Interviewer: The target is a phosphatase from Alteromonadales.

Target sequence: MKPLFALSLALFAASSFANIDRTALPELPNVYVYGPHLVSAGLPKSDDYAALKSAGVDVVINVIPHHSKWDKENGFVPDPASARSSGLTHYTVPFESAEPVATMEHFIAVMDRMSQTEQDVLVHCAVNWRASGLVYLYHAIKTGKADKTELKPWGDLEQAFAEAPNLKHFFDVVEAHYGLAPAL

Starting minibinder: QKLSKEELEREYERAKERFRKATDEYFEYRREARKNGTSDEEEIERLRDEFHEAFREDRRAYSQYEGQ

Designer: All structures here, and all verdicts on whether a change helps, hurts or preserves binding, are computed rather than measured.

Interviewer: What happens with F27→L in the binder's first helix and R56→F in its second?

Designer: Predicted affinity rises, and this design becomes the baseline. L27 keeps phenylalanine's contacts with target L28 and P29 and adds target E27. F56 lies against target W129 and Q159, as arginine did, and also reaches A160 and E163. A nonpolar side chain may suit that tryptophan surface, but neither change can be credited alone.

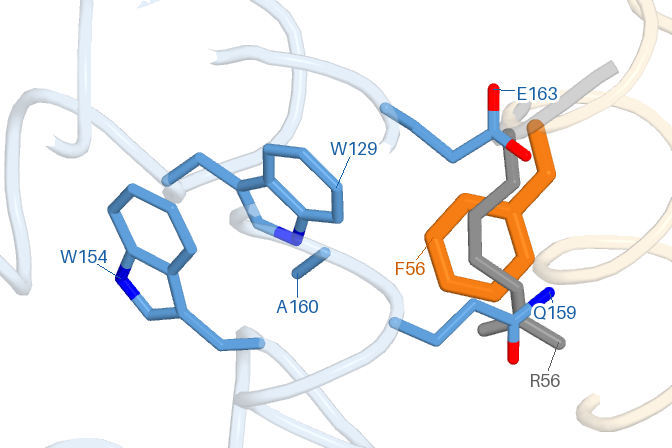
R56→F beside target W129, Q159, A160 and E163, with the old side chain gray, the new one orange and target residues blue. In every panel, a dashed line is a polar contact in that particular model; the discussion ignores those that don't recur across predictions.

Interviewer: And F19→W, in the first helix?

Designer: It ranks far lower. Binder F19 nestles among target W70, F76 and V127, and with tryptophan the complex cannot be placed reliably. The larger ring probably overfills this hydrophobic site.

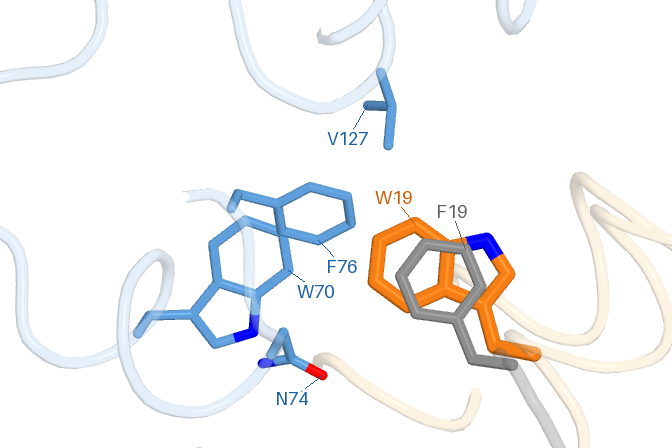
F19→W near target W70, F76 and V127.

Interviewer: Suppose F19→W comes with E66→N, near the binder's C-terminus?

Designer: That is predicted to be very damaging, with no dependable binding arrangement. Asparagine cannot make binder E66's salt bridge to target K69, but the tryptophan alone could account for the result.

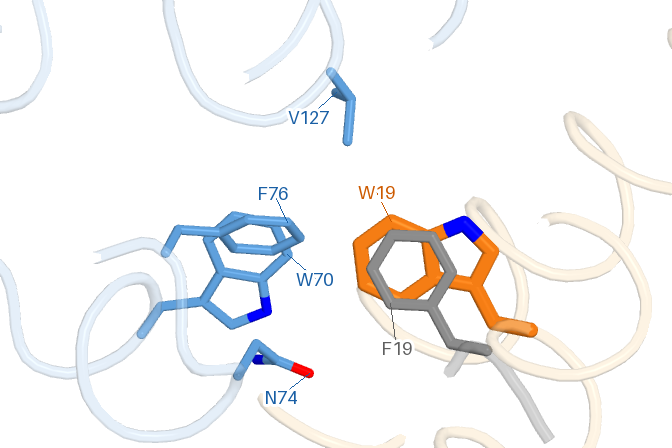
F19→W among target W70, N74, F76 and V127.

Interviewer: What about L27→F with E66→D?

Designer: The design ranks lower. Binder D66, though shorter, keeps the salt bridge to target K69. F27 touches only target P29, giving up leucine's contacts with E27 and L28. That loss is a plausible cause, though the changes aren't separated.

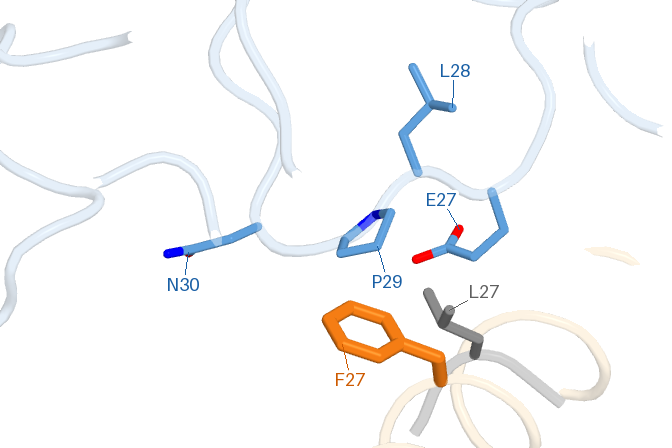
L27→F beside target E27, L28 and P29.

Interviewer: How does F56→P fare?

Designer: It is predicted to bind much worse, and its placement is uncertain. Proline lacks the reach to cover target W129 and its neighbors, and it probably distorts the binder's second helix, since it has no backbone NH to donate.

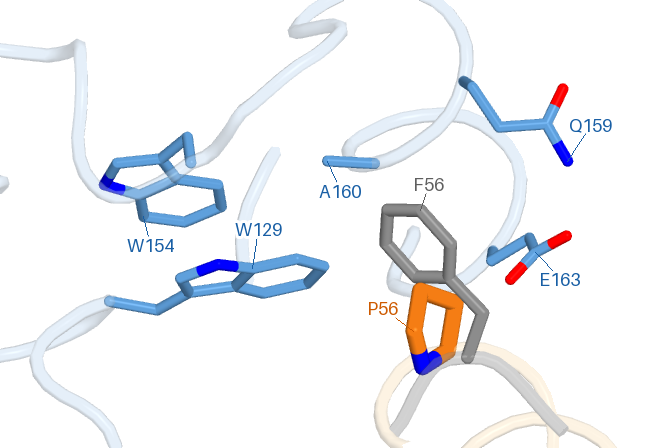
F56→P near target W129, Q159, A160 and E163.

Interviewer: And Y12→H with R31→N, both in the first helix?

Designer: Predicted affinity falls sharply. In the baseline, binder Y12 hydrogen-bonds to target E73 and N74, while binder R31 rests against target E27, close to the like charge of K45. The shorter replacements may not reach those partners, but there is no trustworthy structure to check.

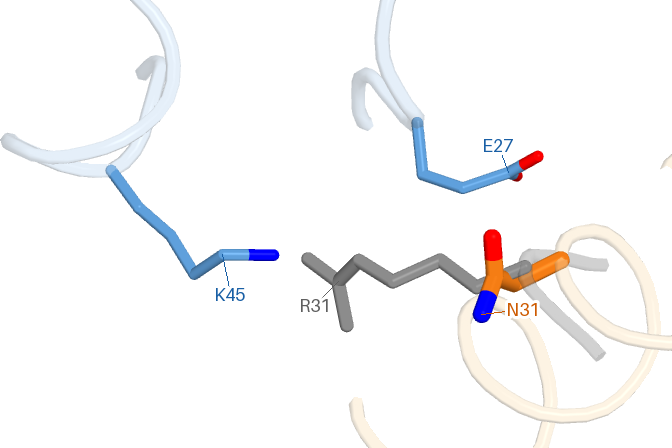
R31→N near target E27 and K45.

Interviewer: What do F19→E and R34→E do?

Designer: They are predicted to diminish binding greatly, leaving no settled orientation. One puts a charge in the hydrophobic site by target W70 and F76. The other sets an acid beside target E27, where binder R34 had a salt bridge and a hydrogen bond to target T23's backbone. Either could be costly.

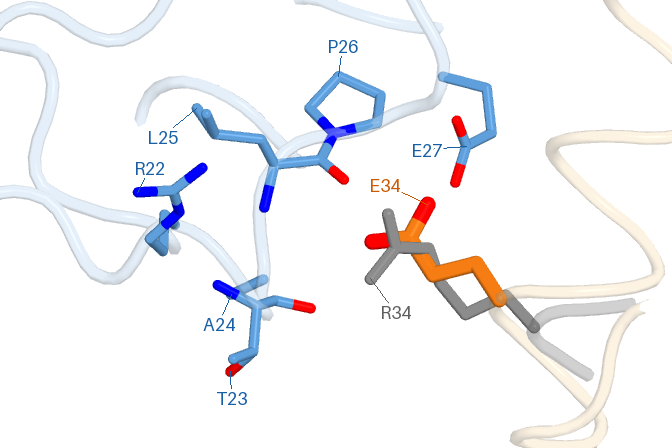
R34→E, laid onto the baseline's pose, near target T23, L25 and E27.

Interviewer: How about L27→Y with E66→L?

Designer: This ranks far below the baseline. Binder Y27 keeps only target P29, and L66 gives up the salt bridge to target K69 without finding a lasting partner. Binder Y12's hydrogen bond to target N74 and binder R31's contact with target E27 also go, so the cost may be spread across the interface.

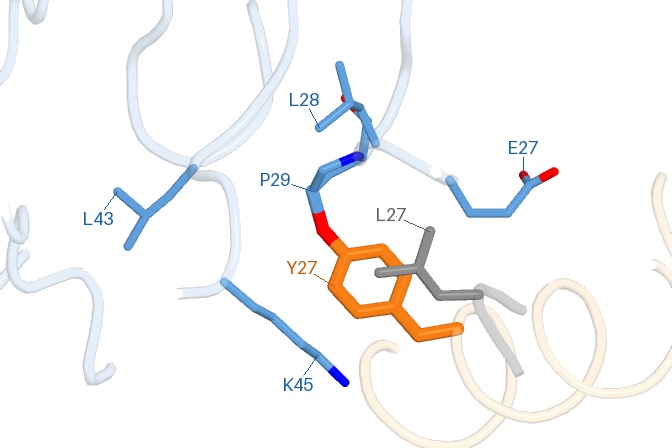
L27→Y beside target E27, L28, P29 and K45.

Interviewer: And F56→M?

Designer: It is predicted to boost binding, and M56 is carried into the new baseline. Methionine keeps target W129, Q159 and E163 but drops A160, so added contact isn't the explanation. Its flexible nonpolar chain may simply fit more comfortably than a rigid ring.

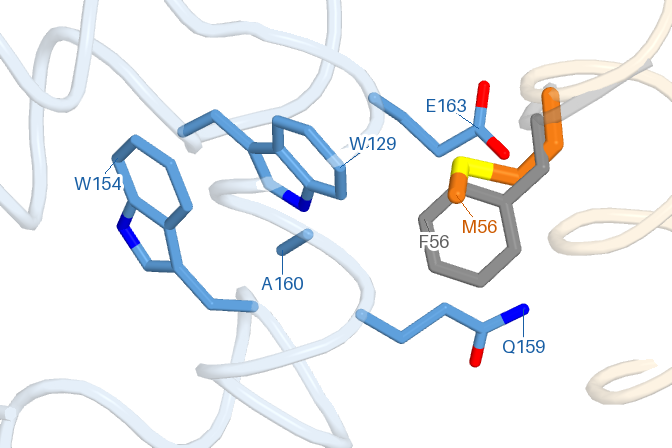
F56→M against target W129, Q159 and E163.

Interviewer: What about R34→K, in the first helix?

Designer: It is predicted to be tolerated, and the baseline keeps arginine. Lysine still hydrogen-bonds to the backbone of target T23 and L25 but loses the salt bridge to target E27. That bridge seems dispensable while the backbone bonds remain.

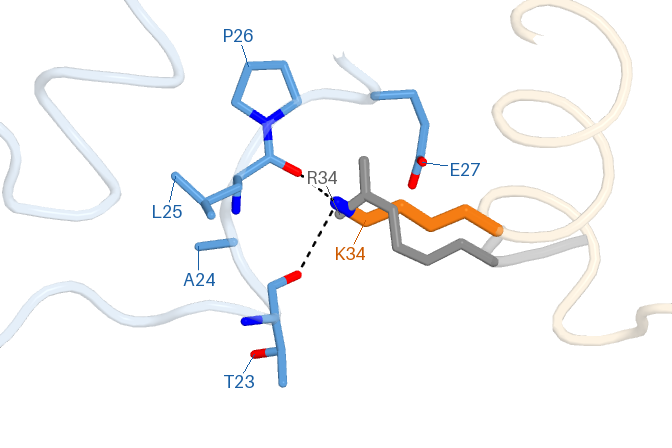
R34→K beside target T23, L25 and E27.

Interviewer: And F51→Y, in the second helix?

Designer: Predicted affinity holds steady, so F51 stays. Both rings lie against target N30 and V127, and the hydroxyl finds no hydrogen bond to the target. Binder L27 loses touch with target L28, with no evident net cost.

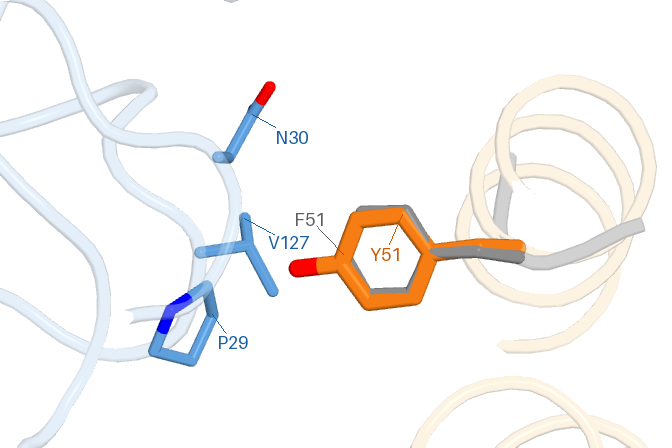
F51→Y next to target P29, N30 and V127.

Interviewer: What comes of L27→F with R60→F?

Designer: The pair is predicted to bind far worse. Binder F27 again touches only target P29. F60, in the second helix, still meets target E163 but cannot form arginine's salt bridge. Binder R34 gains contact with target E27, but binder F19 loses target V127, F51 loses target N30, and R30 loses its hydrogen bond to target L28's backbone. The whole fit appears looser.

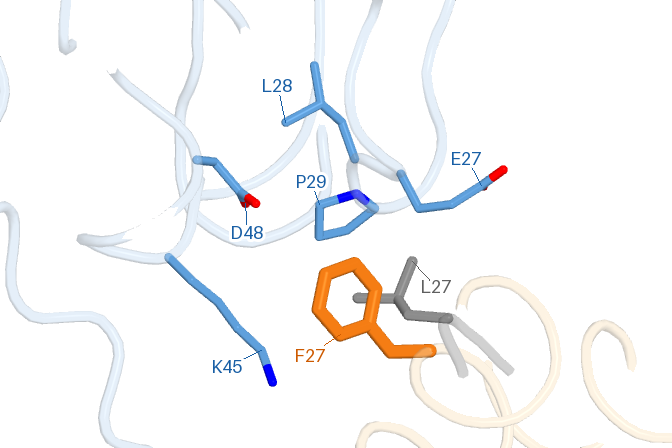
L27→F near target E27, L28 and P29.

Interviewer: And K16→S with M56→I?

Designer: Predicted affinity falls. In the binder's first helix, S16 hydrogen-bonds to target N74, which lysine simply leaned against. I56 keeps target W129 and E163 but loses Q159. Isoleucine's shorter, branched chain may fit less well, though serine could share the cost.

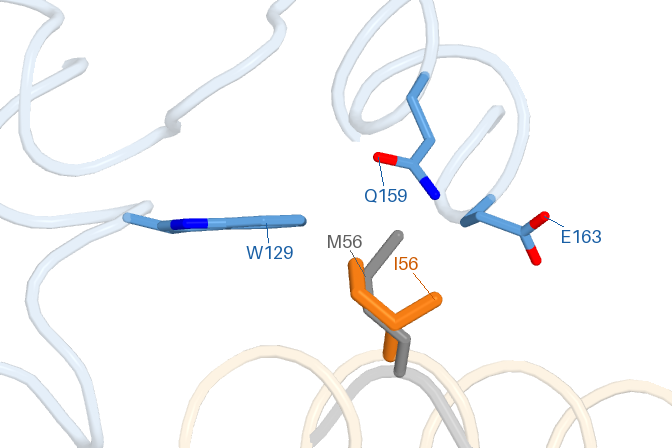
M56→I beside target W129, Q159 and E163.

Interviewer: How does F55→V do, in the second helix?

Designer: It ranks about level, and the baseline is unchanged. Valine keeps target V127 and W129 but no longer reaches W70. New contacts may compensate: binder F19 with target N74, binder H52 with target G155, and binder R59 with target E163.

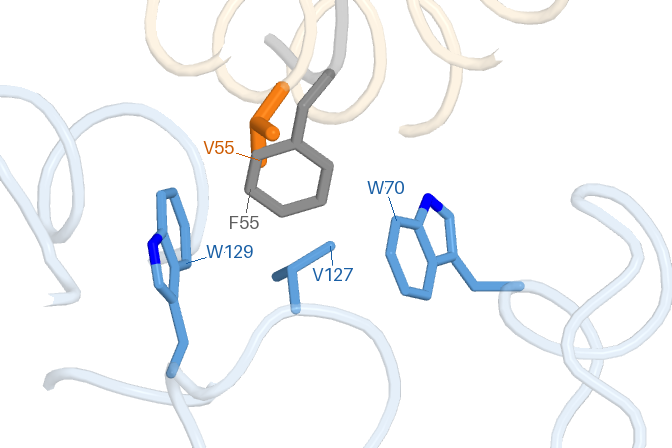
F55→V among target W70, V127 and W129.

Interviewer: And D58→A, along the same helix?

Designer: It is predicted to be damaging. Alanine still touches target W70 but cannot make aspartate's hydrogen bonds to target W70 and N74. Binder L27 also slips off target L28. The missing hydrogen bonds are the likeliest reason.

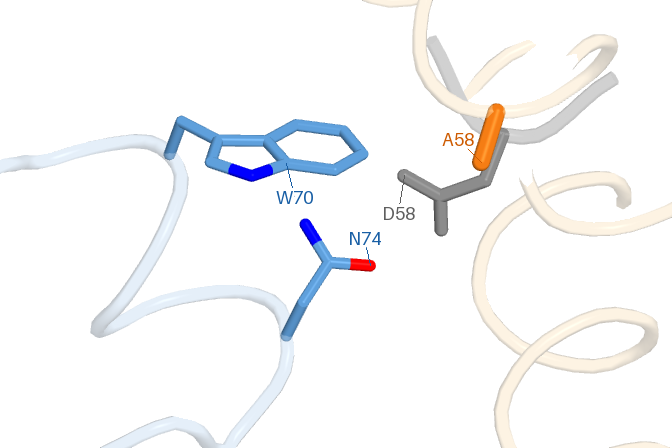
D58→A beside target W70 and N74.

Interviewer: What about F19→M with L27→Y?

Designer: Predicted binding is about the same, so neither is kept. The binder shifts position. M19 retains only target F76, while Y27 meets target P29 and K45 and hydrogen-bonds to L43's backbone. Binder T23 gains target F76, and binder Y26 hydrogen-bonds to target E27. Meanwhile binder K16 leaves target N74, and binder R30 loses its bonds to target E27 and L28. Gains and losses seem to cancel, so Y27's effect apparently depends on context.

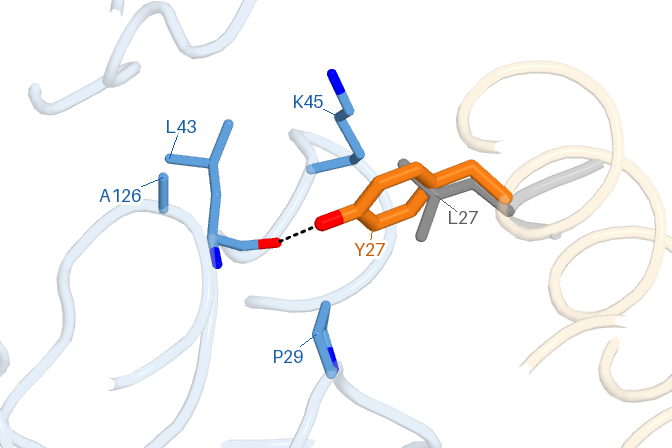
L27→Y near target P29, L43 and K45, with the old binder laid onto the new pose.

Interviewer: And R34→M with R60→V?

Designer: It ranks much lower, with no reliable model of the complex. These nonpolar side chains cannot reproduce binder R34's bonds to target T23, L25 and E27, or binder R60's salt bridge to target E163. Their separate costs are unknown.

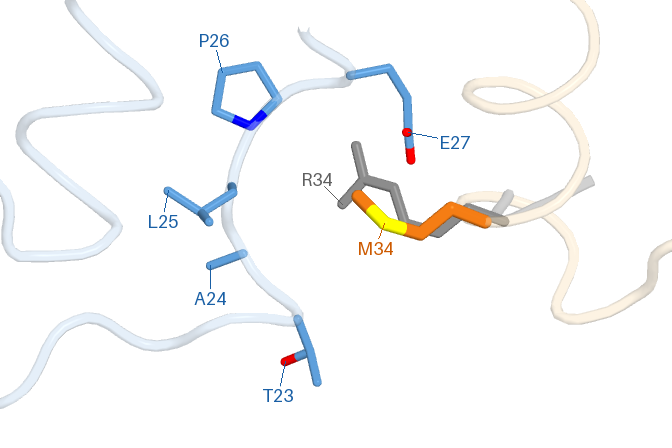
R34→M, laid onto the baseline's pose, near target T23, L25 and E27.

Interviewer: Which design is best overall?

Designer: The one carrying F27→L and R56→M. It is predicted to bind far better than the start, with a confidently modelled interface.

Its sequence: QKLSKEELEREYERAKERFRKATDEYLEYRREARKNGTSDEEEIERLRDEFHEAFMEDRRAYSQYEGQ

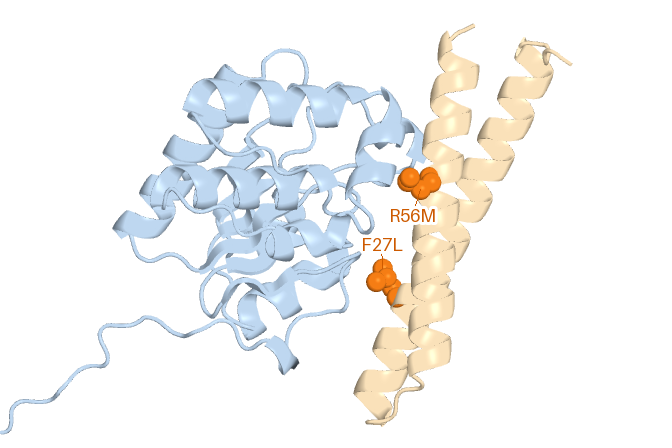
The final complex, target pale blue and binder pale orange, with the changed side chains L27 and M56 as orange spheres.

Interviewer: What does this target want from a binder?

Designer: The predictions favor well-fitted nonpolar side chains supported by polar bonds. On the binder, that means phenylalanine at 19 against target W70, F76 and V127, leucine at 27 along target E27 to P29, and methionine at 56 on target W129. Binder position 51 accepts phenylalanine or tyrosine, and 55 phenylalanine or valine.

They also favor binder D58 hydrogen-bonding to target W70 and N74, and arginine or lysine at binder 34 for the backbone of target T23 and L25. Binder Y12, R60 and an acid at 66 look worth keeping for target E73, E163 and K69 respectively, though they were only changed in pairs.

The clearest things to avoid in the binder are tryptophan at 19, proline at 56 and alanine at 58. Paired changes also caution against phenylalanine at 27, acids at 19 or 34, and nonpolar replacements for the charged residues at 34, 60 and 66.